Refining a nanobody against an IrrE N-terminal-like protein

The target is an IrrE N-terminal-like domain-containing protein from Clostridiaceae, possibly a single domain of it: MFIEEYIQRKVKRLIKKAGTSNPEGIIKTRLKSADFKYVPLCKNINGYYIYISGKKKIIRVNSELKGAEKQFVVLHETGHCILDHRGIILLDRSNSISKLKEEYDADLFAACSFKIYNNINKFNLNNICMPEYIRSLVNKFL

The starting nanobody: QVQLQESGGGLVQAGGSLRLSCAASGSTGIIIAMGWYRQAPGKQREFVAISDPAGDFIAGSVKGRFTISRDNAKNTVYLQMNSLEPEDTAVYYCNVIQVRRQYWGQGTQVTVSA

Predicted starting complex, target first:
């Protein structure tokens, strides 16, 4: 199974169980172990995810983000939690390839969820305003 | 590189108090979170407390007895440990998180006698 197919199945199941595709709604209903807040951060930091334990994670998103980028970053950090990423604990033992894979998989999770929330399909993809890196990732699910 | 210096450990009788300190120095950059973990002999390292820009988190096992605080001007985190019990005996490690990097101190021993 390709990673995109695996992530798509996870996202669809998550949205069904949550009863919503809204990024904040998913967190409120499905991510009881995550402490989610918007916080002011430096403009070059979009957000972060800290794994503490199976029962406790921290998700922070830069309070200055807006629009499509805000939605995508919220979903990216949500992806770390849903995919059970433990990167901080494994950073000293993990090589660069492991870190790259977790970030890419979280990006795929975010793109798939963002597509569903914004009702994006192959006919309207190029007519919806979004950063080009997001558009490229969303296209992988069309 | 971040260097961490823990202090304040030692021997204390049950019911007593200790205050641990951990100062971060060197090329610190932007420190997101500072916290404490502990490891008792023969056990896995366990979470104690962490402080980030949005608040403080204390492990349930020590909630009400331990508090965490930061002095951002000194890049220093403190762990106030009150009503200490023999079960709190462990090596306490300072933990600092920058953007996707984690740093650990050498640890400070806390021993609680009955």
């Amino acid at each position: 199974m390709f990673i995109e197919e695996y992530i798509q199945r996870k996202v669809k199941r998550l949205i069904k169980k949550a009863g919503t595709s809204n990024p904040e709604g998913i967190i409120k209903t499905r991510l009881k172990s995550a402490d989610f807040k918007y916080v002011p951060l430096c403009k070059n930091i979009n957000g972060y995810y800290i794994y503490i334990s199976g029962k406790k994670k921290i998700i922070r998103v830069n309070s200055e983000l807006k629009g499509a980028e805000k939605q995508f970053v919220v979903l990216h950090e949500t992806g770390h939690c849903i995919l059970d990423h433990r990167g901080i604990i494994l950073l000293d033992r993990s090589n660069s390839i492991s870190k790259l894979k977790e970030e890419y998989d979280a990006d795929l999770f975010a793109a798939c969820s963002f597509k569903i929330y914004n009702n994006i399909n192959k006919f309207n993809l190029n007519n919806i305003c979004m950063p080009e890196y997001i558009r490229s990732l969303v296209n992988k699910f069309l | 590189q971040v260097q961490l210096q823990e202090s304040g450990g030692g021997l204390v009788q049950a019911g007593g108090s200790l205050r641990l300190s951990c100062a971060a120095s060197g090329s610190t950059g932007i420190i997101i979170a500072m916290g404490w973990y502990r490891q008792a002999p023969g056990k896995q390292r366990e979470f104690v407390a962490i402080s980030d820009p949005a608040g403080d988190f204390i492990a349930g096992s020590v909630k009400g007895r331990f508090t965490i605080s930061r002095d951002n001007a000194k890049n220093t985190v403190y762990l106030q440990m009150n009503s200490l019990e023999p079960e709190d005996t462990a090596v306490y490690y300072c933990n600092v998180i920058q953007v996707r990097r984690q740093y650990w101190g050498q640890g400070t021993q806390v021993t609680v006698s009955a």

The site combines strands, bearing target Y48, I50, I52, I58, R60 and I88, with a loop that includes C42 and I45. It is largely hydrophobic, with a few charges. The nanobody brings all three CDRs and framework F47 to it. Numbering is sequential along each chain, with no antibody scheme. All structures and binding outcomes here are computed, and none is measured.

1. When I50Y+R101W is introduced, the predicted complex is weaker. Binder I50 in CDR2 only grazes target I52 and I58, as binder R101 in CDR3 does target L91. The variant cannot be placed reliably, so crowding by either new ring is only a guess.

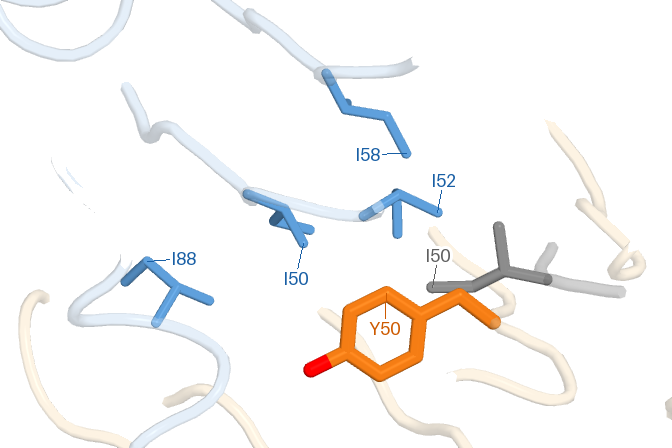
I50Y near target I50, I52, I58 and I88, with the old side chain gray, the new one orange and target residues blue. Throughout, dashed lines are the polar contacts of just the one model drawn; the text goes by what most predictions agree on, which may be fewer bonds.

2. The modelled grip of the I30A+I32L variant neither tightens nor loosens. In CDR1, alanine gives up most of I30's contact with target C42, while leucine keeps target Y48 and reaches I45 and L90. Loss and gain may cancel, and the starting sequence remains the working design.

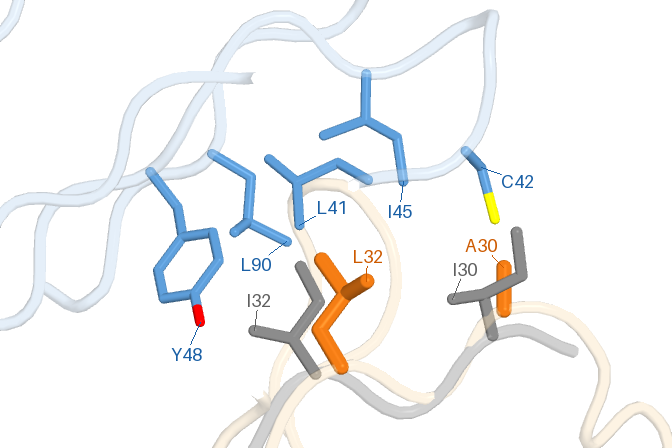
I32L and I30A with target C42, I45, Y48 and L90.

3. With I30V+I32K+F57L+R100K, predicted affinity falls. The original residues meet target C42 and Y48 from CDR1, D35, K56 and I58 from CDR2, and E103 through a CDR3 salt bridge. No dependable binding mode emerges. Lysine's charge may suit the hydrophobic surroundings of binder position 32 poorly, but any replacement could be responsible.

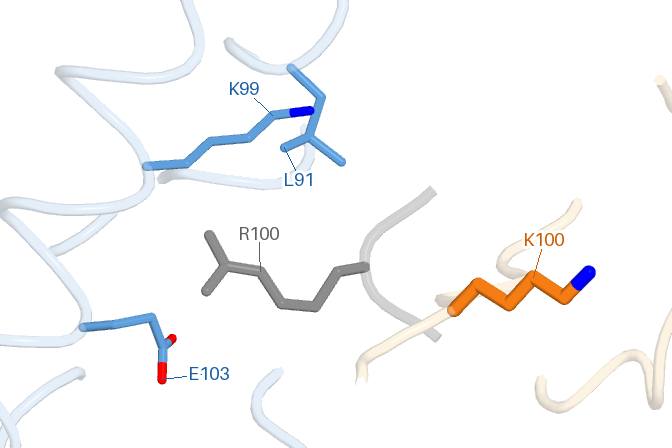
R100K, laid onto the earlier design's pose, with target L91, K99 and E103.

4. The D52G+R100T variant looks, in prediction, like a far worse binder than the working design. Binder D52 in CDR2 hydrogen-bonds to target Y48 and pairs with R60, while binder R100 pairs with target E103. Neither new residue can form a salt bridge, which plausibly explains why the model finds no convincing placement.

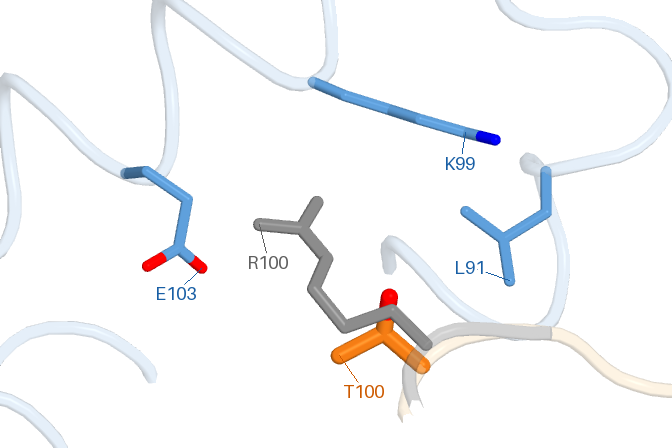
R100T, laid onto the earlier design's pose, with target L91, K99 and E103.

5. The P53L+A54E variant's predicted engagement likely remains steady. In CDR2, proline only brushes target Y48, whereas leucine makes a backbone hydrogen bond to it. Glutamate keeps alanine's contact with target R60, reaches V39 and forms a salt bridge with K37. These additions bring no net benefit, and neither replacement is kept.

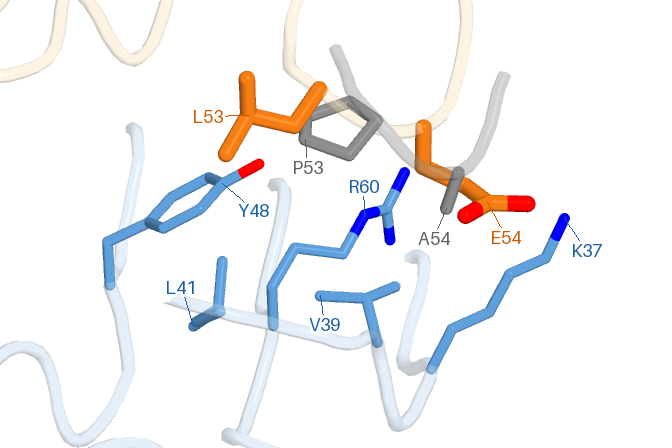
A54E and P53L with target K37, V39, Y48 and R60.

6. With P53L alone, the predicted complex is tighter. Leucine again makes the backbone hydrogen bond and also rests against target Y48, while binder D52 picks up target I58. Removing proline frees a backbone amide and may let CDR2 settle. A54E therefore seems to have offset this gain, perhaps through the cost of desolvating its charge. P53L enters the working design.

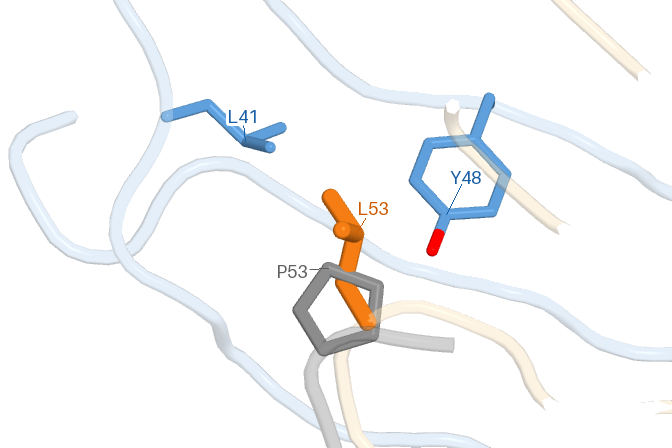
P53L with target L41 and Y48.

7. The modelled grip of the I32M+D52Y+Q102H+Y103L variant loosens sharply, and its orientation is uncertain. Binder I32 lies against target Y48, and CDR3 residues Q102 and Y103 have no consistent partner in the working design. Suspicion falls on D52Y, since tyrosine cannot reproduce the salt bridge to target R60, though the other replacements may contribute.

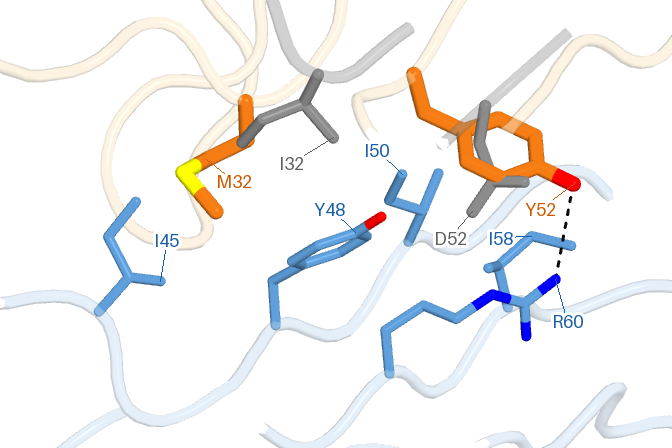
D52Y and I32M with target I45, Y48, I58 and R60.

8. When V99S+Q102N modifies CDR3, predicted affinity rises. Serine gives up valine's faint touch on target I45, while the shorter asparagine settles against target I88, a contact glutamine made at the start but no longer holds. The loop may simply sit better with these small polar residues. Both are carried forward, and their contributions cannot be separated.

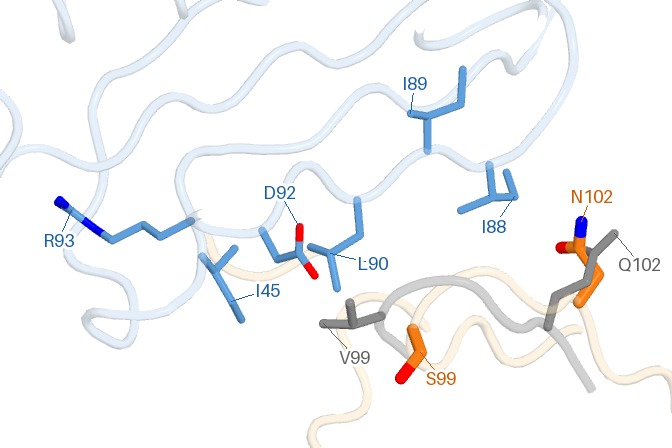
Q102N and V99S with target I45, I88 and L90.

9. The I50Y+F57Y+R100Y+N102F variant is predicted to bind far worse than the working design. Binder Y50 now meets target I50, and binder Y57 adds hydrogen bonds to target D35 and R60. Binder Y100 trades a marginal touch on target E103 for D92, and F102 keeps target I88. Binder D52 loses target I58, but the contacts hardly explain so large a drop.

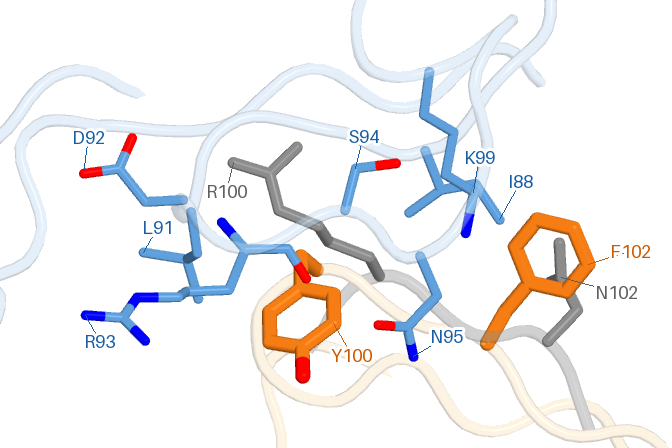
R100Y and N102F with target I88, L91 and D92.

10. With I32F, predicted engagement likely remains steady. The ring extends this CDR1 contact from target Y48 to I45 and L90, as leucine did, and binder R100 gains a salt bridge to target D92. The hydrophobic patch evidently has room for phenylalanine, but filling it is not enough here. The working design is unchanged.

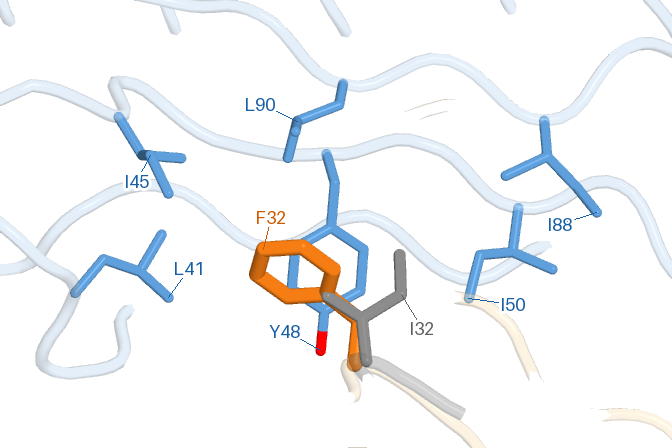
I32F with target I45, Y48 and L90.

11. When I50V+L53N+F57L+S99E is introduced, the predicted complex is much weaker. Binder V50 stays marginal, L57 retains target D35 and I58, and E99 only skims target L90. Asparagine at binder 53 loses the backbone hydrogen bond to target Y48, and binder D52 slips off target I58. Undoing what P53L brought may be part of the cost.

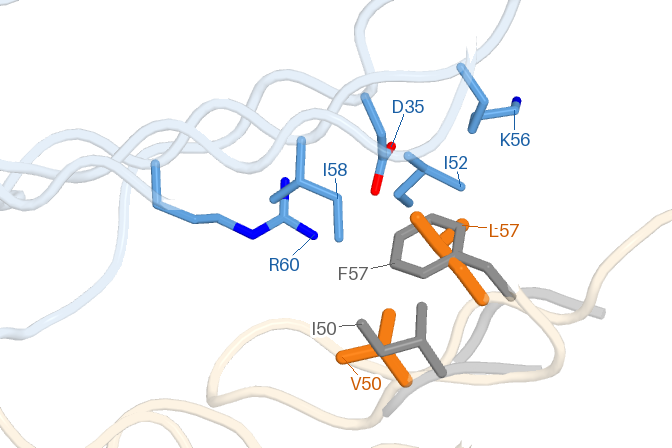
F57L and I50V with target D35, I52, K56 and I58.

12. The modelled grip of the I32F+I97L+Q98D+R101G variant tightens. The binder shifts, and its F32 now spans target L41, C42, I45, Y48 and L90. In CDR3, L97 keeps target I88 and exchanges target I50 for Y48 and L90. Binder D98 and G101, at previously unengaged positions, graze target L90, and binder S99 reaches target I45. Since I32F alone was neutral, the CDR3 replacements appear necessary, perhaps allowing the ring to nest more fully. All four join the working design.

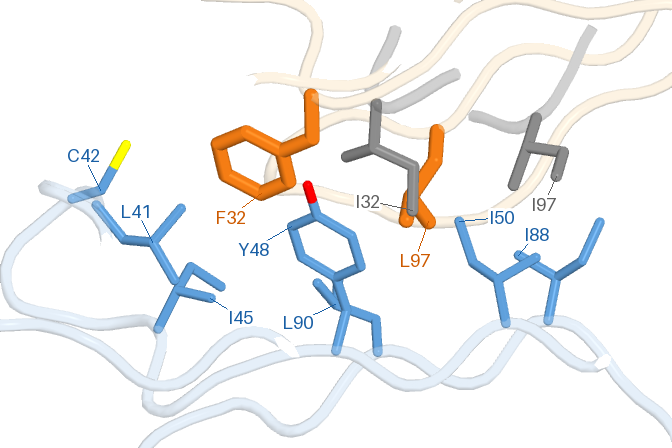
I32F and I97L with target L41, C42, I45, Y48, I88 and L90.

13. With F57Y+N102W, predicted affinity falls. Tyrosine preserves the CDR2 ring's contacts with target D35, I52 and I58 and adds hydrogen bonds to D35 and R60. Tryptophan stays on target I88 and bonds to its backbone. The contacts do not account for the decline, although burying a hydroxyl or fitting a bulky indole could cost more than the bonds return.

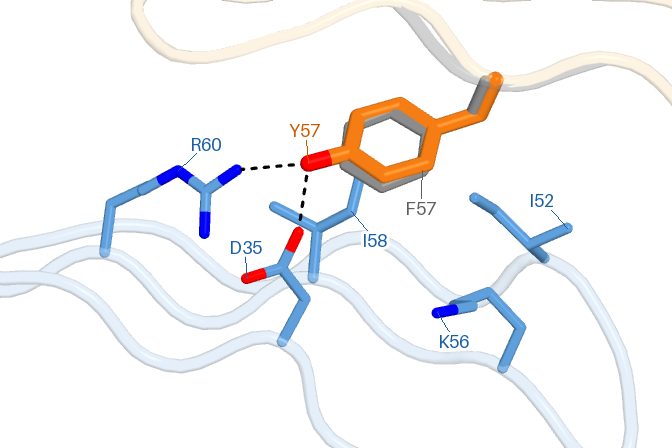
F57Y with target D35, I52, I58 and R60.

14. The D52E+F57Y+D98L+R100Y variant looks like a worse binder than the working design in the model. Glutamate preserves the polar links to target Y48 and R60, but its packing moves from Y48 to I58. Binder Y57 again bonds to target D35 and R60, while L98 and Y100 remain peripheral at target L90. Binder S99 loses target I45, suggesting a disturbed fit with no clear single cause.

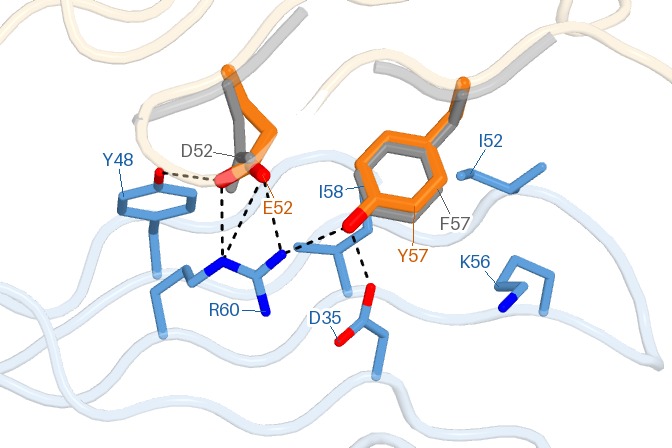
F57Y and D52E with target D35, Y48, I58 and R60.

15. With D52I+L53K, predicted engagement likely fades severely. Isoleucine forfeits the hydrogen bond to target Y48 and the salt bridge to R60. Binder L53 has come to rest on target V39, where lysine finds no hold. Binder F32, F57 and S99 also lose target L90, D35 and I45 respectively, suggesting that this part of CDR2 positions the rest of the interface.

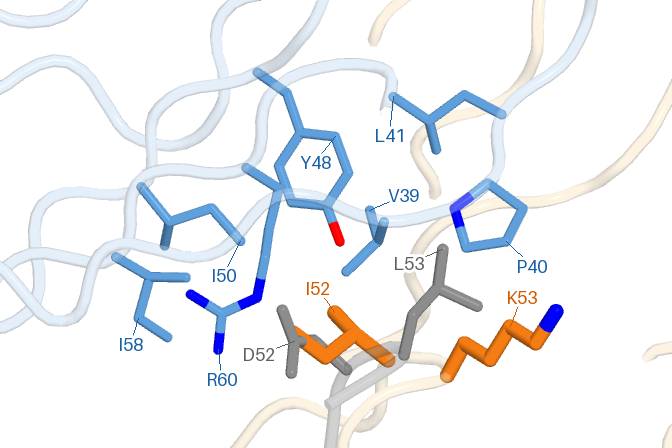
D52I and L53K with target V39, Y48, I58 and R60.

The best design overall is variant 12, carrying I32F+P53L+I97L+Q98D+V99S+R101G+Q102N. It has a confidently modelled interface and is predicted to bind far better than the start.

Its sequence: QVQLQESGGGLVQAGGSLRLSCAASGSTGIIFAMGWYRQAPGKQREFVAISDLAGDFIAGSVKGRFTISRDNAKNTVYLQMNSLEPEDTAVYYCNVLDSRGNYWGQGTQVTVSA

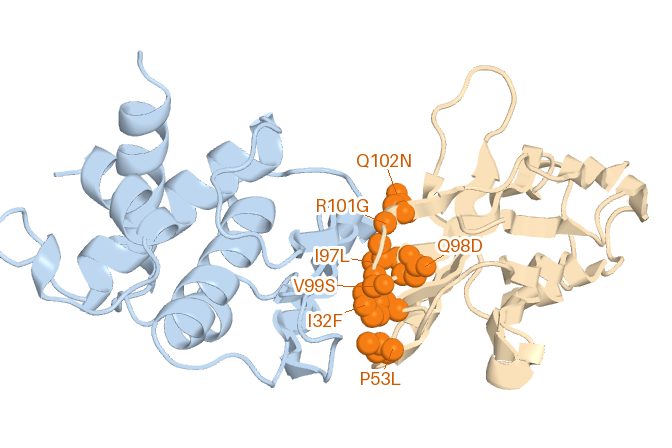
The final complex, with the target pale blue, the binder pale orange and side chains that differ from the start as orange spheres.

The predictions favor hydrophobic coverage around a polar anchor. That anchor is aspartate at binder 52, engaging target Y48 and R60. Beside it, leucine at binder 53, the only replacement shown to help by itself, ends up against target V39. Phenylalanine at binder 32 and leucine at 97, as part of the revised CDR3, cover the patch around target Y48 and L90. Binder F57 and F47 share target I52, while binder L97, N102, Y37 and W104 surround target I88. Small residues at binder 54, 99 and 102 appear sufficient.

The predictions argue against removing the charge at binder 52, putting polar residues at 53, or adding aromatic bulk at 50 and 102. Every variant that alters binder F57 or R100 also fares worse. These cautions all come from combined replacements, so individual blame is uncertain. Extra hydrogen bonds and salt bridges, as seen with F57Y and A54E, do not by themselves promise better predicted binding.